Researcher: The target is an archaeal thiol reductase thioredoxin: MSNLPAFSEPLENFLNKKGTLEEYLIVDFWAPWCMPCRVLDPVVEELSNDYRGKIGFYQIDADVHPKIAREYEVLGIPTLAFLKADNGKYSVEELGRIVGVQPKHRIEEKIKEYFYS

The starting nanobody, numbered sequentially along its chain, is: QVQLVESGGGLVQAGGSLRLSCAASGSISIINTMGWYRQAPGKQRELVAAISYNGIIYYADSVKGRFTISRDNAKNTVYLQMNSLKPGDTAVYYCNLYLYSSSGMEDYWGQGTQVTVSS

Here is the predicted structure of the unmutated complex.
């Protein structure tokens, strides 16, 4: 079970031009039945603490929000989607993703590649 | 296609130890996660421990420091070393394999092995 805030409501509000999002976002697509999601949860939680104030970390339960999962073409979970929000245009762009469980340092390499390169 | 065979359960006195094994056979993709769930009578099944193919491990809080999960990737076998067993560990333990295939994600379950811890 992830301790990250849900992304569904902030995303819907943003796309309806209500509120703002962090410029850089990582969204964890998961489900309660997903054993590898439980393995990944503490890794992502640690990263969310490390990047507090720099990257917005969220989760989406793919069983509860299948339309969002389909829109992002999530075919396997866990999936970490690396997103960039433009608050002026109310648009969200996907810069990349990680499918499956990876150790913290591999995810950090992707943060640098997608967000800080 | 994929079969899971658990072994190693039984009756043990509190404070004792048991080692569970689960061997997976069949067409198994390299990217997978194996783990153990347990279910006591009248209770919901809970995840006890899991280990990914690349060695990342999860433990439930109730077993941390007492249980150790490991795997042998060449044999597609996962092990659960259970030490300092308590009566509250009494349950049927189920092996679970979660893998990615060309048709999506699939999970497979073993038949379950009974662990009984007497006081």
């Amino acid at each position: 079970m992830s301790n990250l805030p849900a992304f569904s409501e902030p995303l819907e509000n943003f796309l309806n031009k209500k509120g703002t999002l962090e410029e850089y976002l990582i969204v964890d697509f998961w489900a309660p039945w997903c054993m590898p999601c439980r393995v990944l949860d503490p890794v992502v939680e640690e990263l969310s603490n490390d990047y507090r104030g720099k990257i917005g970390f969220y989760q989406i339960d793919a069983d509860v929000h299948p339309k969002i999962a389909r829109e992002y073409e999530v075919l396997g979970i866990p999936t970490l989607a690396f997103l960039k929000a433009d608050n002026g245009k109310y648009s969200v762009e996907e810069l990349g993703r990680i499918v499956g469980v990876q150790p913290k340092h591999r995810i950090e390499e992707k943060i640098k590649e997608y967000f800080y390169s | 296609q994929v079969q899971l065979v658990e072994s190693g359960g039984g009756l043990v006195q509190a404070g004792g130890s048991l080692r569970l094994s689960c061997a997976a056979s069949g067409s198994i993709s390299i990217i997978n996660t194996m783990g153990w769930y347990r279910q006591a009578p009248g209770k919901q099944r809970e995840l006890v421990a899991a280990i990914s193919y690349n060695g990342i491990i999860y433990y439930a809080d109730s077993v941390k420091g007492r249980f150790t999960i490991s795997r042998d990737n060449a044999k597609n076998t996962v092990y659960l070393q259970m030490n300092s067993l308590k009566p509250g560990d009494t349950a049927v333990y189920y092996c679970n394999l979660y893998l990615y295939s060309s048709s999506g994600m699939e999970d497979y379950w073993g038949q379950g092995t009974q662990v009984t811890v007497s006081s």

Modeller: Every structure and outcome here is a computed prediction, not a measurement.

Researcher: The first round is Y58N in the binder's CDR2, where tyrosine lies against target R38 and V39 and hydrogen-bonds to R38. What is the predicted consequence?

Modeller: Greatly reduced binding, with no reliable pose. Asparagine is probably too small to replace the ring's packing.

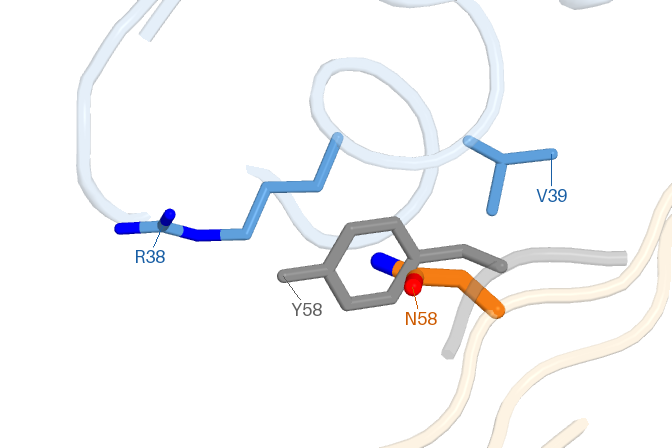
Y58N beside target R38 and V39, with the old side chain gray, the new one orange and target residues blue. Here and below, any dashes link polar atoms that lie close in one sampled model; some don't hold up in repeat predictions, and the text doesn't count them.

Researcher: Is Y58W, at the same site, predicted to bind less well than the starting design?

Modeller: No, about as well, so the start remains the incumbent. Tryptophan loses the hydrogen bond but still covers target R38 and V39 and reaches P42. An aromatic face may matter more than the hydroxyl.

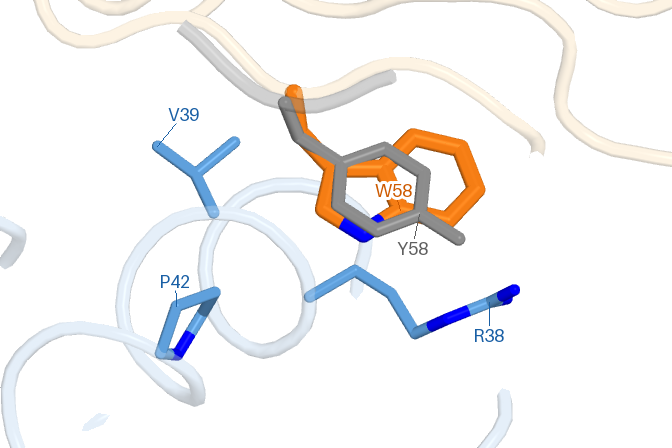
Y58W with target R38, V39 and P42.

Researcher: How would binding shift with I56Y, Y58N and Y98F together? Binder I56 touches target V39, V101 and P103. Y98, in CDR3, touches target W33, C34 and P36 and hydrogen-bonds to the I77 backbone.

Modeller: It would likely weaken sharply. No credible pose emerges, but Y58N does that alone, so the other substitutions cannot be judged.

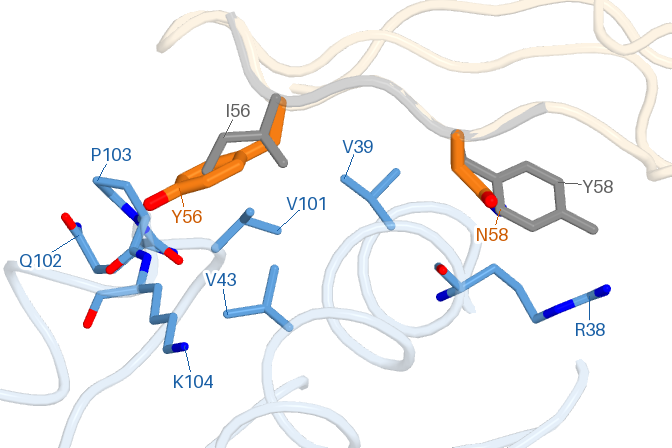
I56Y and Y58N laid onto the earlier pose, near target R38, V39, V101 and P103.

Researcher: Binder Y53, in CDR2, only grazes target Q102. What is predicted for Y53R?

Modeller: Essentially unaltered binding, and the incumbent stays. Arginine finds no lasting partner, and CDR3 gains some contacts while losing others. This position seems peripheral.

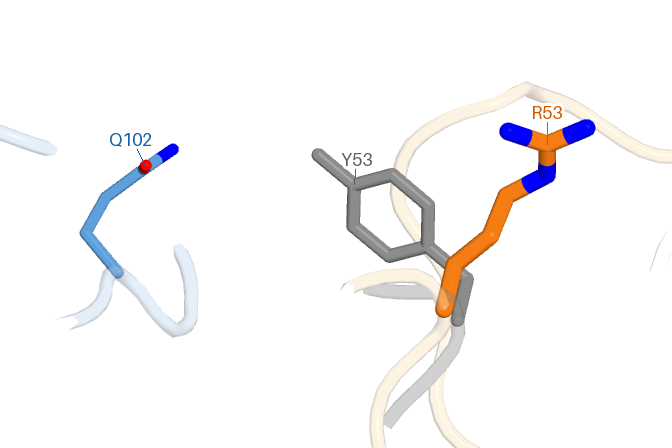
Y53R near target Q102.

Researcher: In CDR1, binder T33 rests on target M35 and P36. Does T33V bind less well?

Modeller: No, it is predicted to bind better and becomes the incumbent. Valine keeps both contacts and adds target V101, while binder Y37 and Y98 join in around target M35. Backbone hydrogen bonds from binder N54 and Y98 disappear, but exchanging a hydroxyl for a methyl probably suits this nonpolar patch.

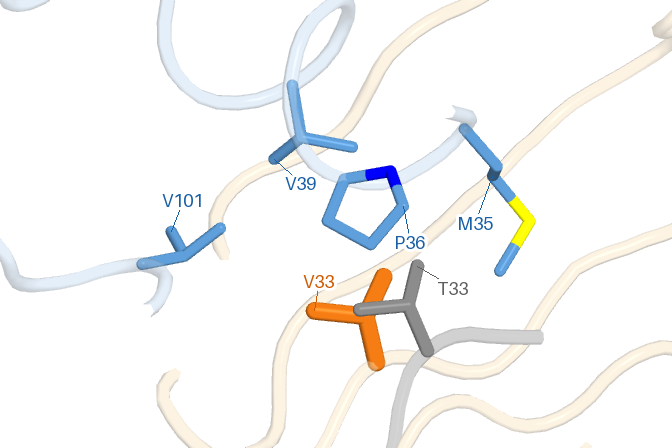
T33V among target M35, P36, V39 and V101.

Researcher: Binder G35, also in CDR1, brushes target M35. How would G35Y shift binding?

Modeller: It would likely weaken drastically. The complex has no dependable pose, perhaps because the ring fills space the target's methionine needs.

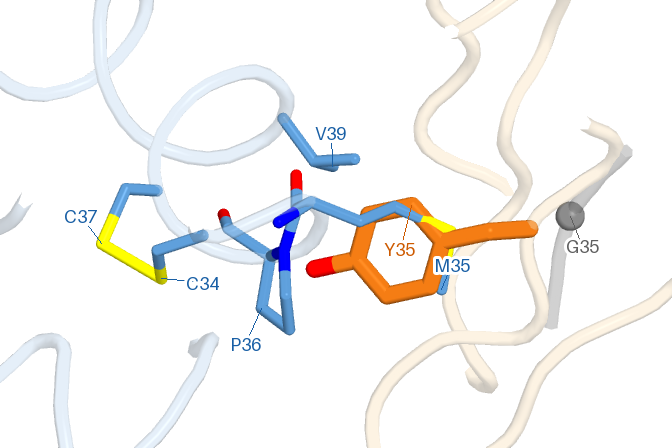
G35Y laid onto the earlier pose, near target C34, M35 and P36.

Researcher: In CDR3, binder Y100 contacts target P36, I77, V99 and G100 and hydrogen-bonds to the I77 backbone. Summarise the prediction for Y100F.

Modeller: Reduced binding. The ring still packs, trading target V99 for P78, but the hydrogen bond is gone. The hydroxyl probably anchors it to that loop.

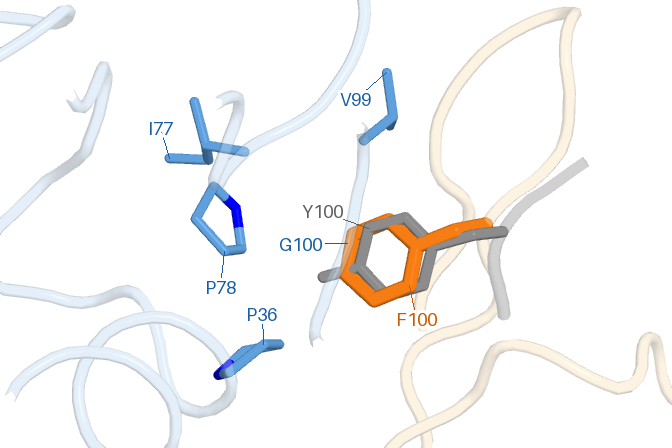
Y100F with target P36, I77, P78, V99 and G100.

Researcher: Binder Y98 now sits against target W33, M35 and P36. Is Y98W expected to bind less well than the incumbent?

Modeller: No, better, and it is carried forward. Tryptophan keeps those contacts and adds target C34. Its broader ring plausibly covers this hydrophobic stretch more fully.

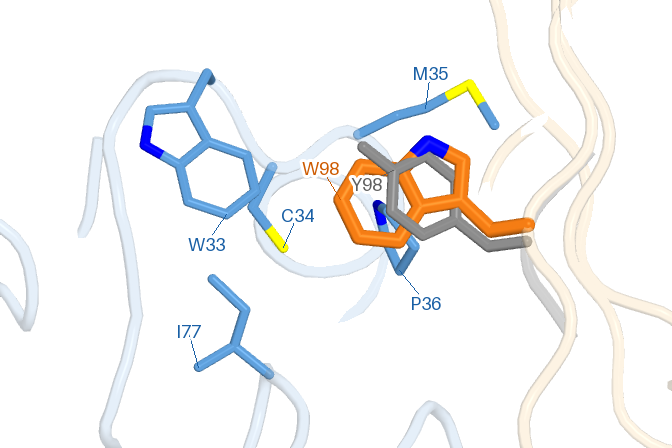
Y98W against target W33, C34, M35 and P36.

Researcher: How would binding shift with I31E, N54D and G104E, one in each CDR? The old residues make only glancing contact: I31 with target Q102, N54 with target V101, Q102 and P103, and G104 with target L75.

Modeller: It would probably strengthen, making this the incumbent. E31 hydrogen-bonds to target Q102, D54 meets target P103 and forms a salt bridge with R106, and E104 leans on target L75. Binder I56 loses target V101. New polar partners at the rim may explain the gain, but no substitution can be credited alone.

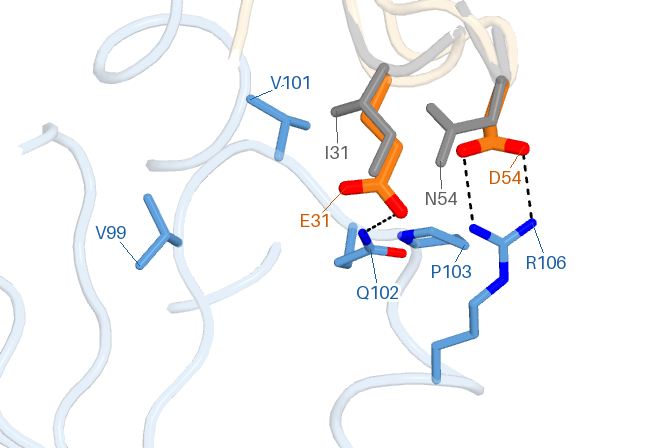
N54D and I31E near target Q102, P103 and R106.

Researcher: This round combines D54S, Y58F and Y100F. Binder D54 has that salt bridge, Y58 covers target R38 and V39, and Y100 bonds to the target's I77 backbone. What is the predicted effect?

Modeller: Reduced binding. F58 packs as tyrosine does, but the salt bridge and backbone bond both vanish. Y100F is unfavorable by itself, so the salt bridge's worth remains uncertain.

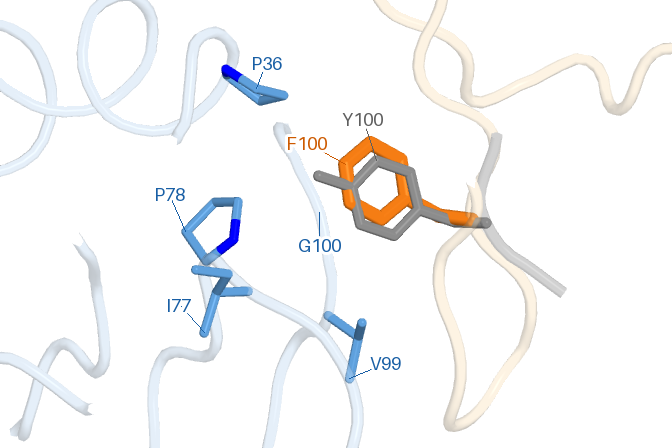
Y100F near target P36, I77, P78, V99 and G100.

Researcher: Binder N96, at the base of CDR3, touches target M35. Does N96W bind less well?

Modeller: Yes, far less well in the prediction, which settles on no trustworthy pose. Tryptophan likely crowds the space around the methionine.

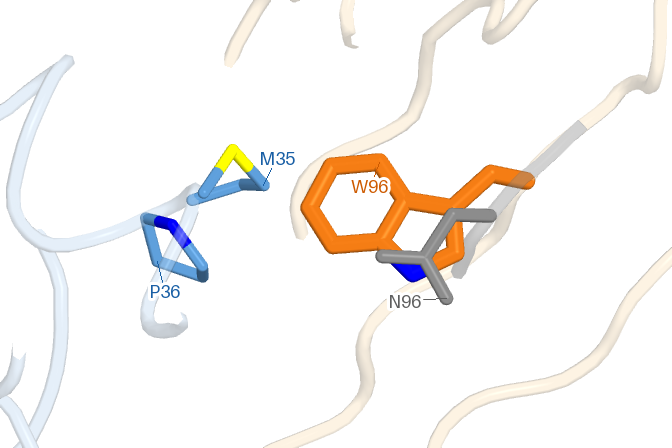
N96W near target M35 and P36.

Researcher: How would Y100S shift binding, replacing the ring that spans target P36, I77, V99 and G100?

Modeller: It would likely weaken greatly. Serine just skims target G100, and binder I56 and E104 lose target V43 and L75, respectively. A hydroxyl seems of little use without the ring's reach and packing.

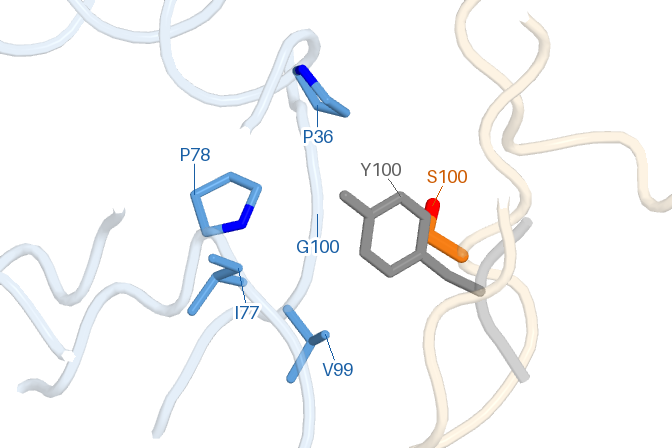
Y100S with target P36, I77, V99 and G100.

Researcher: What is predicted for G35D, where the binder's glycine lightly meets target M35?

Modeller: Severely reduced binding. Aspartate makes little contact itself, while binder V33 and N96 lose target M35 and framework L47 loses target R38. A charge probably disrupts this nonpolar pocket.

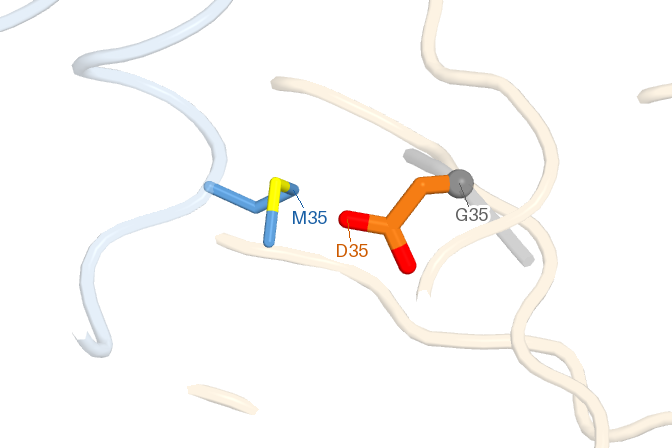
G35D beside target M35.

Researcher: Does G35S, at that same glycine, bind less well than the incumbent?

Modeller: Yes, it is predicted to, though the drop is smaller than with tyrosine or aspartate. Serine contacts target M35, but binder N96 loses that residue and Y100 loses target P36. Even a small side chain seems to intrude.

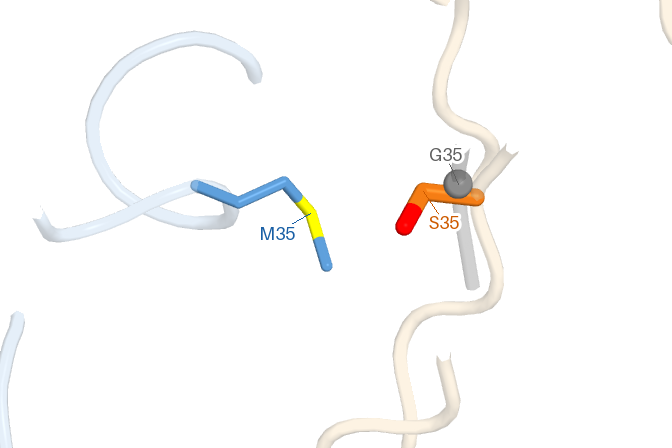
G35S beside target M35.

Researcher: How would binding shift with V33M, Y58E and M105W? Binder V33 touches target M35, P36 and V101, Y58 touches target R38 and V39, and M105, in CDR3, touches target W33, G76 and I77.

Modeller: It would likely weaken sharply, and no convincing pose forms. Added bulk or the lost ring at binder position 58 could be responsible, but this round cannot separate them.

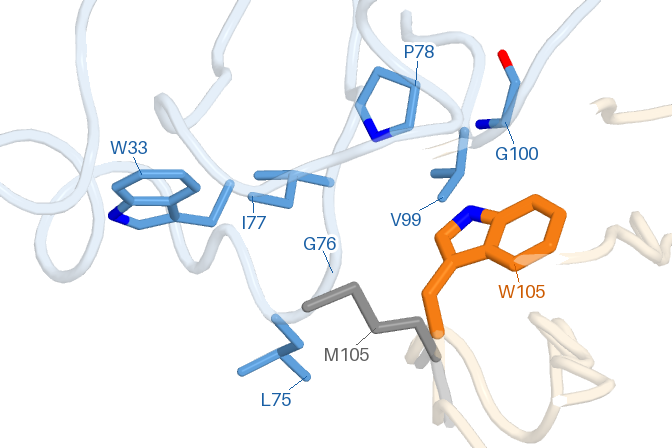
M105W near target W33, G76 and I77.

Researcher: Binder W98 covers target W33 through P36. Summarise the prediction for W98D.

Modeller: Greatly reduced binding. Aspartate retains only target P36. Binder Y100 leaves that proline and picks up target V101, while binder E31 and S52 lose their hold on target Q102 and V101. A short, charged group is probably a poor cover for this hydrophobic surface.

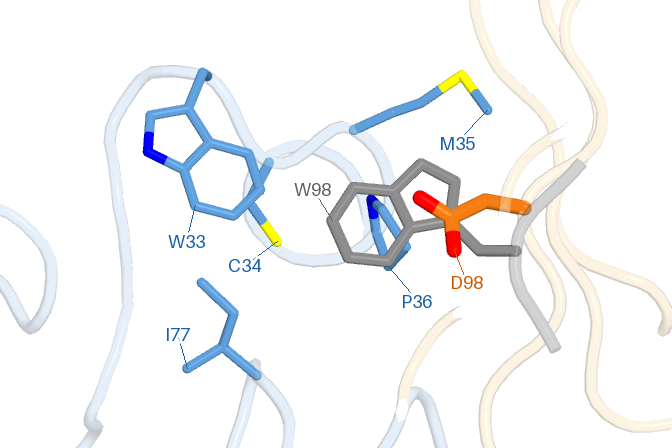
W98D with target W33, C34, M35 and P36.

Researcher: Take A50P, S52A and S103D. In CDR2, A50 touches target M35 and S52 touches target V101. In CDR3, S103 shares a backbone hydrogen bond with target G76. Does this variant bind less well?

Modeller: Yes, predicted binding is weaker, and the pose moves. P50 adds target V39, A52 switches to it, and D103 has no stable contact. Binder Y37 gains hydrogen bonds to the target backbone, but binder E31, V33 and D54 lose contacts along target V101 to P103. That may outweigh the gains, though the responsible substitution is unclear.

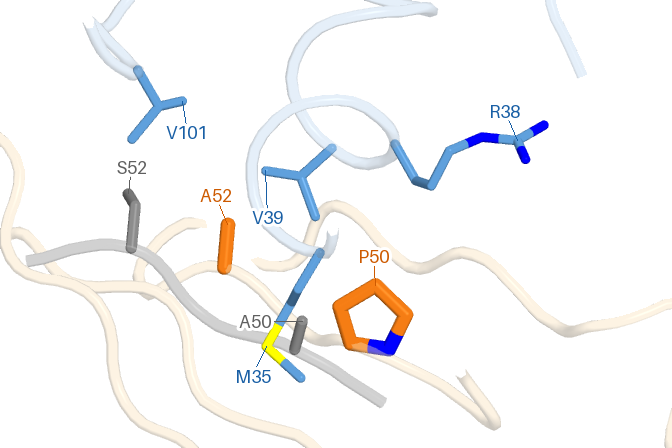
A50P and S52A near target M35, R38, V39 and V101.

Researcher: Which design is best overall?

Modeller: The one carrying I31E, T33V, N54D, Y98W and G104E, predicted to bind far better than the start, with a confidently modelled interface: QVQLVESGGGLVQAGGSLRLSCAASGSISIENVMGWYRQAPGKQRELVAAISYDGIIYYADSVKGRFTISRDNAKNTVYLQMNSLKPGDTAVYYCNLWLYSSSEMEDYWGQGTQVTVSS

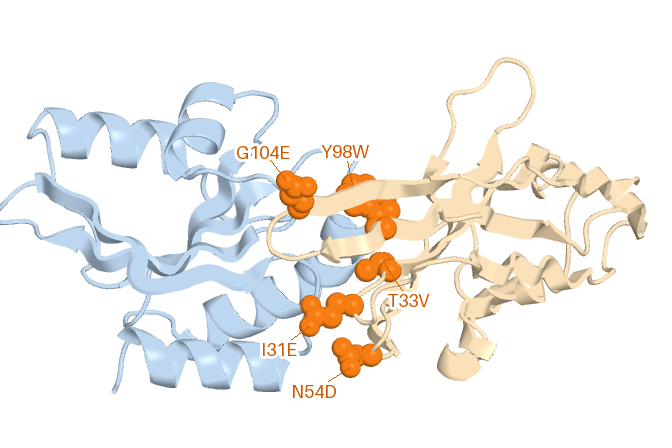
The final complex, with the target pale blue, the binder pale orange and side chains that differ from the start as orange spheres.

Researcher: What does this target want from a binder?

Modeller: The predictions favor a close, largely nonpolar fit around target M35 and P36, with valine at binder position 33, tryptophan at 98 and glycine leaving room at 35. They favor an aromatic ring at binder 58 over target R38 and V39, and tyrosine at binder 100, whose ring packs while its hydroxyl probably holds the target's I77 backbone. Acidic residues at binder 31, 54 and 104 are favored as a set, facing target Q102, R106 and L75 at the rim. The predictions argue against bulk at binder 35 or 96, negative charge at 35 or 98, and small polar replacements for the rings at 58, 98 and 100.